Designing a nanobody against holo-[acyl-carrier-protein] synthase

The target is bacterial holo-[acyl-carrier-protein] synthase, the enzyme that attaches a phosphopantetheine arm to acyl carrier protein.

Target sequence: MIAGIGVDIVETKRIREIMKRKPRFADRILTDREQKDFRRLPESRKTEYLAGRFAAKEAFAKALGTGIGKDLSFRDIEIQTDPAGKPFFAKPKERGVHLSISHSKTCAVAMVVIESP

The site is largely helical. It combines nonpolar target residues, including V10, I18, F25, I29, F54 and F74, with the positively charged R14, R21, K22, R28 and K62 and the acidic D8 and E58.

Starting nanobody: QVQLVESGGGLVQAGGSLRLSCAASGFTSSLKRIAWFRRAPGKEREFVAAIFLSGGSTFYTDSVKGRFTISRDHAKNTVSLQMNSLRPEDTAVYYCAADPSALDSTFEDFFDYWGQGTRVTVSA

The predicted pose of the binder on its target:
């Protein structure tokens, strides 16, 4: 049974603009572990990665119905990838939470489905 | 090149009302939405309400739904926040912010232009 659904879309151009203007933007979105992965990426891939993670975390907060900033910050949410490269939420809750991230040339889209217990 | 000036803050008793105004000037044709944020003492700045300038869609954080109303006066190029049924926990500095993109994110980093803030104090 589904307890919540969230979807979010973000323009990669907008993420790139903010990254240039605010050097700590990525640090405010990414956990320490995610920042390690981010720093190892080629510069040409950093914007896409950050856009995808941002959209996924926004979609997660929408699926919960709480939004970001009350009791849930971007850094409280951590996304990892399995050996096949599939993204999933490691924090705050992995079980019963489903994530998909898609990219076009101009946008990142994420969808989150949360199962009821 | 865009300037935002807030007004209307002050001291009010719980249960009372205040109306905040945000006057936008300069190169405002590029703006897509205007929002109110607030910062309570010792807390991080949080989203309150936003209005999309093309079509007038609005959205609010849950704690203010039904009590606060954001609106736009096209003739005066201002955005207002009507705050009713005020509570002590609404005490904060309120900021007007503007975003040149048409995104629905409430993350403050997406807002390029900010006012100086206006203080609202709600006494018990």
């Amino acid at each position: 049974m589904i307890a919540g659904i969230g979807v979010d879309i973000v323009e990669t151009k907008r993420i790139r603009e903010i990254m240039k203007r605010k050097p700590r933007f990525a640090d405010r979105i990414l956990t320490d572990r995610e920042q390690k992965d981010f720093r190892r990426l080629p510069e040409s891939r950093k914007t896409e990665y950050l856009a995808g993670r941002f959209a996924a975390k926004e979609a997660f907060a929408k699926a919960l119905g709480t939004g970001i900033g009350k009791d849930l910050s971007f850094r409280d949410i951590e996304i990892q990838t399995d050996p096949a490269g599939k993204p999933f939420f490691a924090k705050p809750k992995e079980r019963g939470v489903h994530l998909s991230i898609s990219h076009s040339k101009t946008c990142a889209v994420a969808m989150v489905v949360i199962e009821s217990p | 090149q865009v300037q935002l000036v807030e007004s209307g803050g002050g001291l009010v008793q719980a249960g009372g009302s205040l109306r905040l105004s945000c006057a936008a000037s300069g190169f405002t044709s590029s703006l897509k939405r205007i929002a109110w944020f607030r910062r309570a003492p010792g807390k991080e700045r949080e989203f309150v309400a936003a209005i999309f300038l093309s079509g007038g869609s609005t959205f609010y954080t849950d704690s203010v739904k039904g009590r606060f109303t954001i609106s736009r006066d096209h003739a005066k190029n201002t955005v207002s926040l009507q705050m009713n049924s005020l509570r002590p926990e609404d005490t904060a500095v309120y900021y007007c912010a503007a975003d040149p993109s048409a995104l629905d994110s409430t993350f403050e980093d997406f807002f390029d232009y900010w006012g100086q803030g206006t203080r609202v104090t709600v006494s018990a």

Numbering is sequential along each chain and follows no antibody scheme. The nanobody meets the site through its CDR3 loop, where every swap below lies. All structures and outcomes here are computed, so statements about binding describe a predicted interface that no experiment has tested. Each candidate is compared with the reference, the best design so far, which at first is the starting nanobody.

What happens when the binder takes the swap S101W?

Prediction: A loss. S101 only grazes target R14, and with tryptophan there the model cannot place the nanobody with confidence. The bulky ring may be hard to accommodate, though there are no reliable new contacts to confirm this.

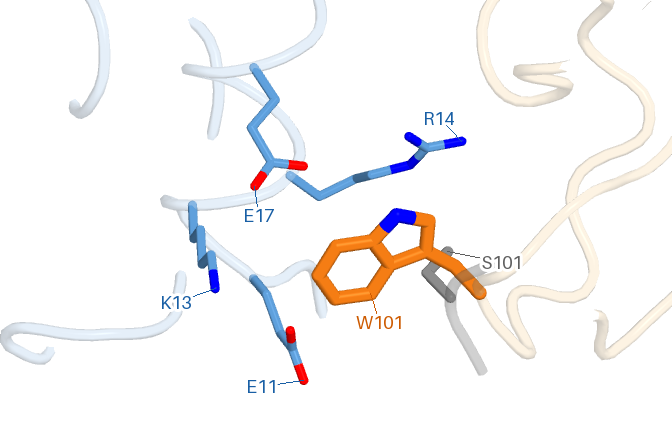
S101W near target E11, K13, R14 and E17, with the old side chain in gray, the new one in orange and target residues in blue. Throughout, dashed lines are the polar contacts of just the one model drawn; only those that persist from model to model count as bonds in the text.

How does P100T, one position earlier in the loop, compare with the reference?

Prediction: Essentially no change. The proline rests against target R14, whereas threonine makes no consistent contact with the target. This suggests that the proline's contact contributes little, and with nothing gained the reference keeps P100.

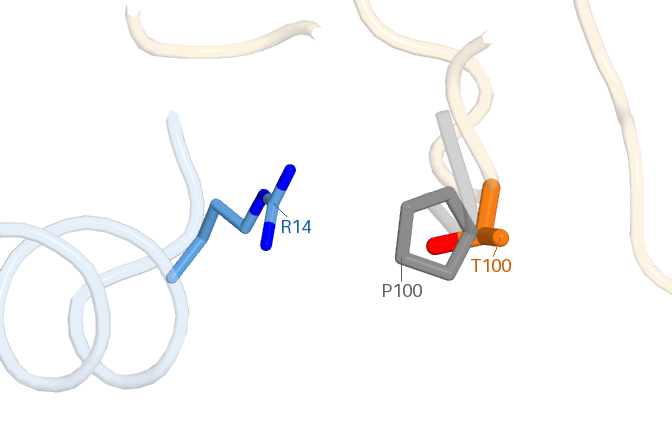
P100T beside target R14.

What does F110M do, trading an aromatic ring for a flexible chain?

Prediction: The candidate is more likely to bind, by the model. F110 lies against target V10, I15, I18 and F54 and has a backbone hydrogen bond to R14. Methionine keeps that bond and the contacts with I18 and F54, but gives up V10 and I15. The contacts alone do not explain the gain, though a pliable nonpolar chain may fit more comfortably than a rigid ring. F110M is carried forward in the new reference.

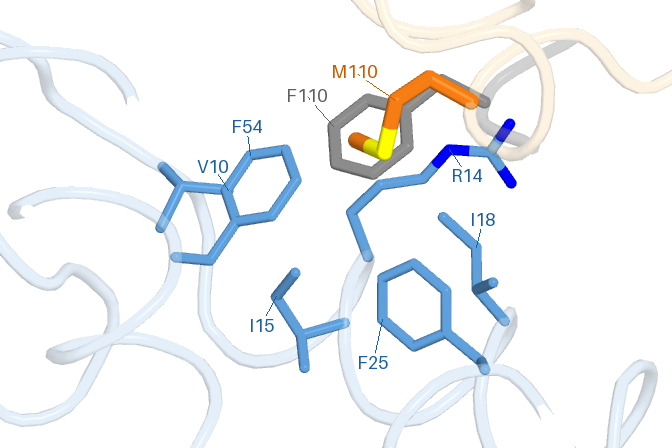
F110M among target V10, R14, I15, I18, F25 and F54.

How does the binder fare with F107S?

Prediction: A large loss. F107 nestles among target F25, R28, I29, F54 and F74, and the serine candidate has no dependable modelled position on the target. A small polar side chain probably leaves this mostly hydrophobic patch unfilled. F107 stays.

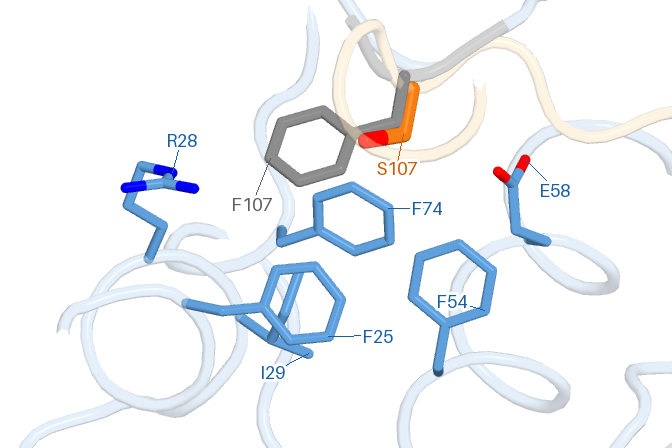
F107S with target F25, R28, I29, F54, E58 and F74.

What follows from L103H, which puts a polar ring in place of leucine?

Prediction: The swap is predicted to stabilize the complex. Leucine touches target V10 and R14. Histidine sits against D8, V10, F54 and E58, and forms hydrogen bonds to D8 and the backbone of I9, both in a target strand. Its ring can donate and accept hydrogen bonds, which leucine's side chain cannot, and this plausibly outweighs a lost contact between binder S105 and target F54. The reference now carries L103H along with F110M.

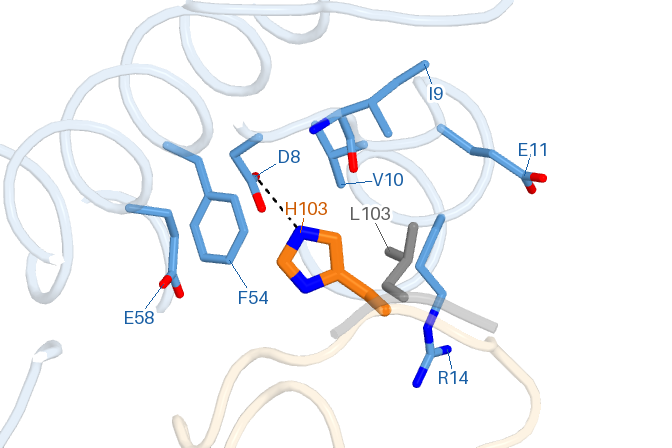
L103H with target D8, I9, V10, R14, F54 and E58.

What is the effect of M110Q on this reference?

Prediction: The candidate is far less likely to bind, by the model. Methionine contacts target I18 and F54 and has the backbone hydrogen bond to R14, while glutamine yields no trustworthy arrangement of the complex. The side chains are similar in length, so the likely trouble is a polar amide facing a nonpolar surface. M110 is retained.

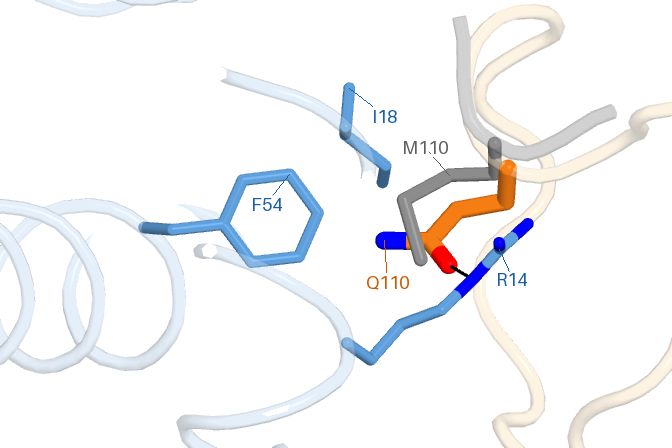
M110Q beside target R14, I18 and F54.

How does the complex respond to H103R?

Prediction: Strong destabilization is expected. Histidine hydrogen-bonds to target D8 and I9 and fits against V10, F54 and E58, but with arginine the model finds no convincing placement. A positive charge might seem suited to D8 and E58, so the result suggests that compact shape and hydrogen-bond geometry matter more here. H103 remains.

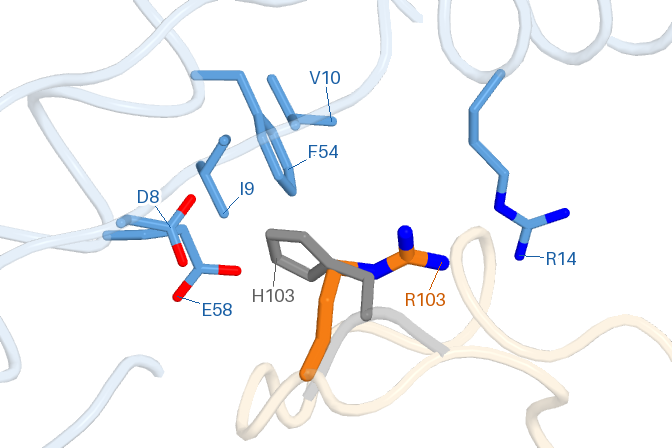
H103R among target D8, I9, V10, R14, F54 and E58.

What comes of D112E, which keeps the charge and lengthens the side chain?

Prediction: A loss. D112 forms salt bridges with target R14 and R21, whereas glutamate pairs only with R14. Binder D109 picks up a backbone hydrogen bond to R21, apparently without making up the difference. The shorter aspartate seems to hold its charge where both arginines can reach it, and it stays in the reference.

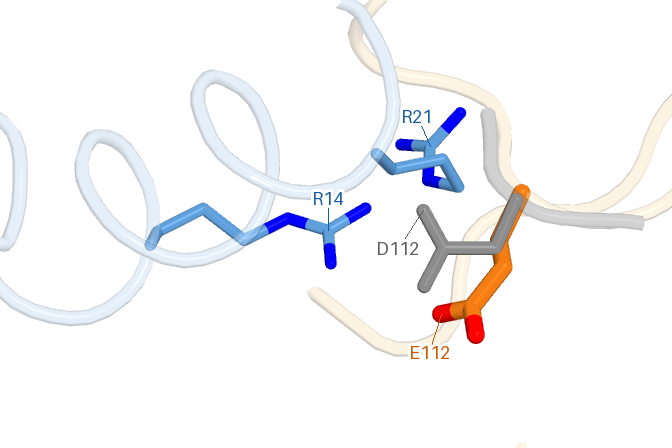
D112E with target R14 and R21.

Where does D109W leave the design?

Prediction: It is much less likely to bind, by the model. D109 rests on target K22 and F25 and forms salt bridges with K22 and R28. Tryptophan spreads over K22, R24, F25 and R28 and adds a backbone hydrogen bond to R21, but the salt bridges disappear and binder H103 no longer packs against target D8. Its bulk may disturb the seating of the loop despite the wider contact. The swap is dropped.

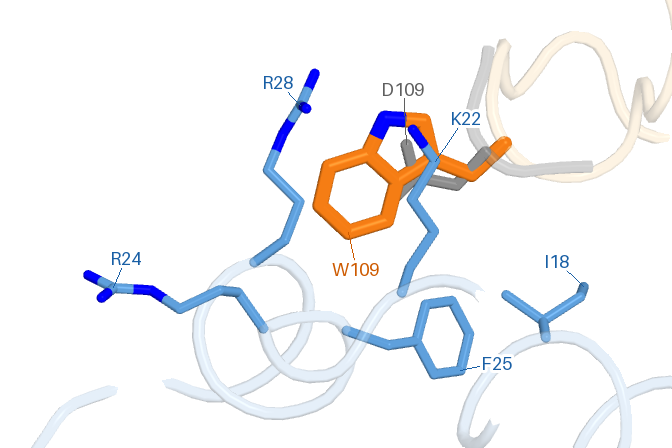
D109W near target I18, K22, R24, F25 and R28.

What does S101D bring, placing an acid near target R14?

Prediction: The swap is predicted to destabilize the complex. In the current reference S101 lies against R14, and aspartate does the same without forming a salt bridge. These contacts leave the loss unexplained. One possibility is that the added charge is unwelcome near binder D99 and D112, which already pair with that arginine. S101 is kept.

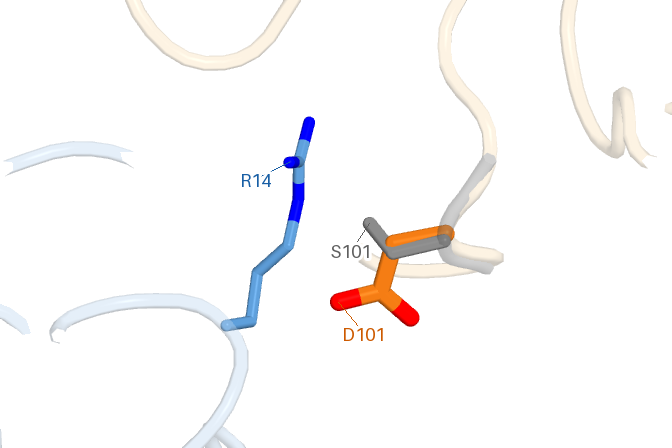
S101D beside target R14.

How does F107L, an exchange of one nonpolar side chain for another, turn out?

Prediction: By the model, binding becomes less likely. F107 now touches target F25, R28, I29 and F74, while leucine reaches only F74. Binder M110 also loses its contact with target F54. Taken with the serine result, this suggests that the patch needs the size and flat face of the ring as well as its hydrophobicity. The reference is unchanged.

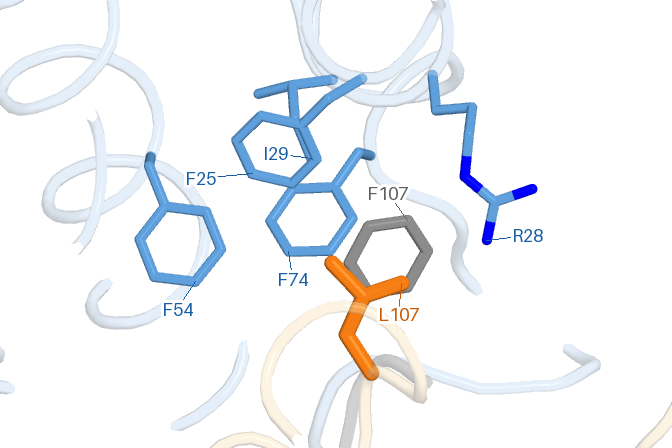
F107L among target F25, R28, I29, F54 and F74.

What results from D112Y?

Prediction: A large loss. The salt bridges to target R14 and R21 give way to a tyrosine that merely brushes R14. Binder P100 and S101 also come away from R14, and H103 loses its packing against target D8. The aspartate may therefore help hold other parts of the loop in place, and it is retained.

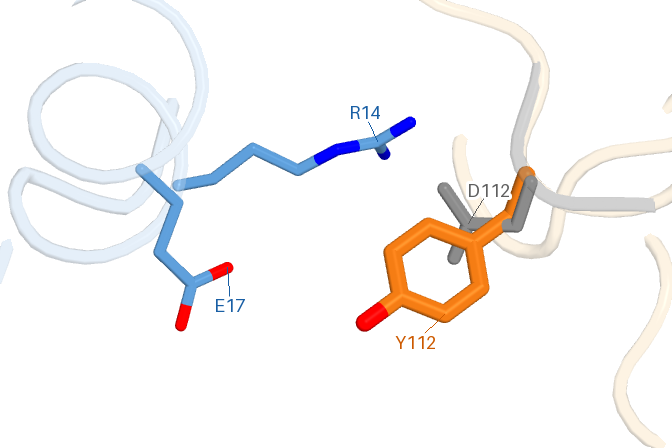
D112Y near target R14 and E17, with the old binder laid onto the new pose.

How does D109E compare, with the same charge on a longer side chain?

Prediction: The model expects a much less stable complex. Glutamate contacts target I18, K22, F25 and R28 and keeps aspartate's salt bridge to R28, but not the one to K22. Binder H103 loses its packing against target D8 and its hydrogen bond to I9, and binder S101 leaves target R14. Binder D104 and S105 gain backbone hydrogen bonds to target E58, while binder D62 comes close to the like-charged target D71. The extra length seems to unsettle contacts well beyond its own position, so D109 stays.

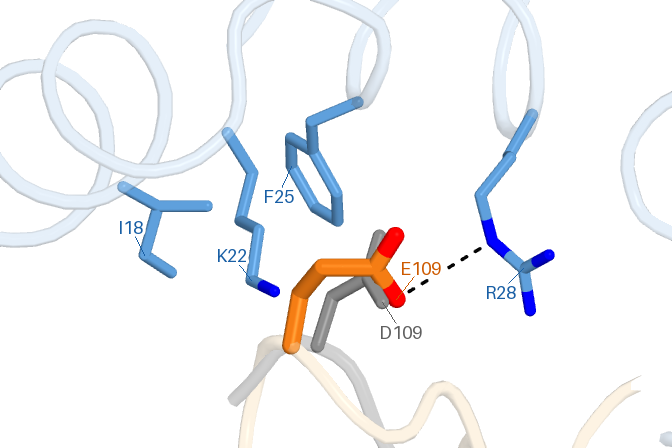
D109E with target I18, K22, F25 and R28.

What happens when D112K reverses a charge on the binder?

Prediction: The candidate suffers a large predicted loss. Where aspartate bridges target R14 and R21, lysine hardly meets R14, and the nanobody shifts on the target. Binder P100 and S101 lose R14, and H103 loses its hydrogen bond to target I9. New backbone hydrogen bonds from binder D104 and S105 to target E58, and a contact between S105 and target F54, do not compensate. Lost charge pairing is the likely cause, perhaps compounded by repulsion from the arginines. The swap is not kept.

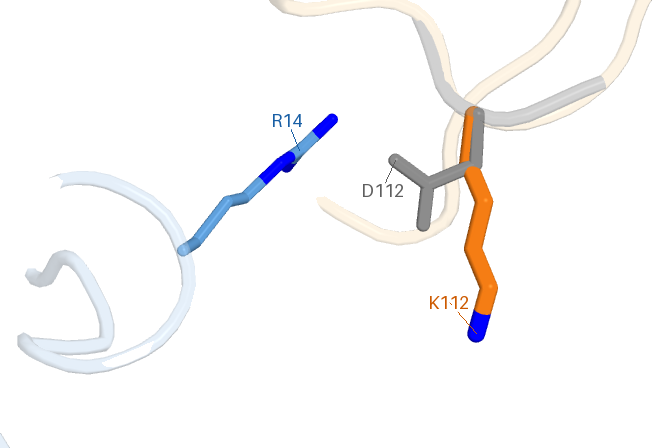
D112K beside target R14, with the old binder superimposed on the new pose.

How does the candidate with D109L fare?

Prediction: It is about as likely to bind as the reference, by the model. Leucine gives up the salt bridges to target K22 and R28 but lies against K22, F25 and R28, and both it and binder F111 gain backbone hydrogen bonds to K22. Leucine branches at the same point as aspartate and has a similar reach. Set beside the glutamate and tryptophan results, this suggests that size matters more than charge here. The reference keeps D109.

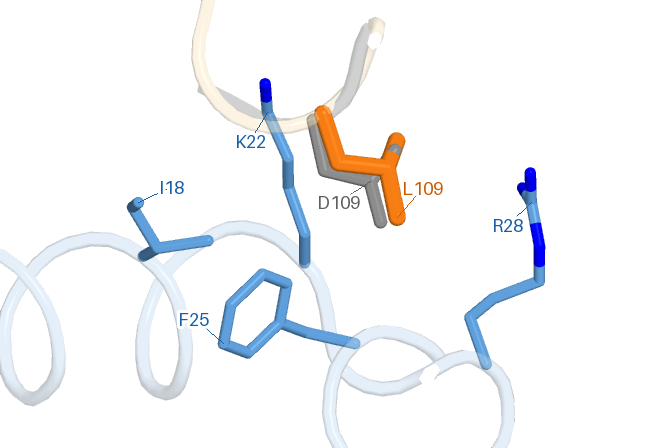
D109L near target I18, K22, F25 and R28.

The best design overall carries F110M and L103H. It shows a large predicted gain over the starting nanobody, and the model has moderate confidence in its interface.

Final sequence: QVQLVESGGGLVQAGGSLRLSCAASGFTSSLKRIAWFRRAPGKEREFVAAIFLSGGSTFYTDSVKGRFTISRDHAKNTVSLQMNSLRPEDTAVYYCAADPSAHDSTFEDMFDYWGQGTRVTVSA

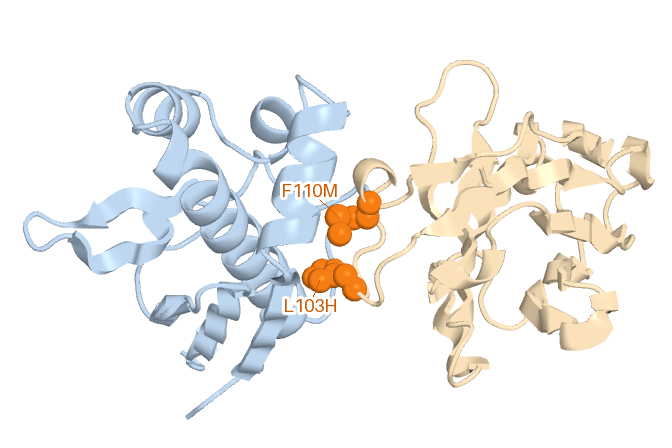
The whole final complex, with the target in pale blue, the binder in pale orange and the side chains changed by L103H and F110M as orange spheres.

Against this target, the predictions favor a CDR3 that covers the nonpolar surface and places polar groups precisely around it. Binder position 107 does best with phenylalanine against target F25, I29 and F74, and position 110 with a flexible nonpolar methionine against I18 and F54. At 103 the model prefers histidine, which hydrogen-bonds to the target strand at D8 and I9. At 112 it prefers aspartate, which pairs with target R14 and R21. Position 109 accepts a compact side chain, either aspartate or leucine, and position 100 tolerates threonine. Salt bridges from binder D99, D104 and E108 to target R14, K62 and R28, respectively, persist in the final design, though no swap tests their worth.

The predictions disfavor smaller side chains at 107, a polar amide at 110, arginine at 103, longer or bulkier residues at 109, and tryptophan or aspartate in place of S101. At 112, lengthening the acid is a predicted loss, and an aromatic or positive replacement is a large one. Keeping a charge or adding contacts is not enough in these models if the side chain's length and shape do not suit its place.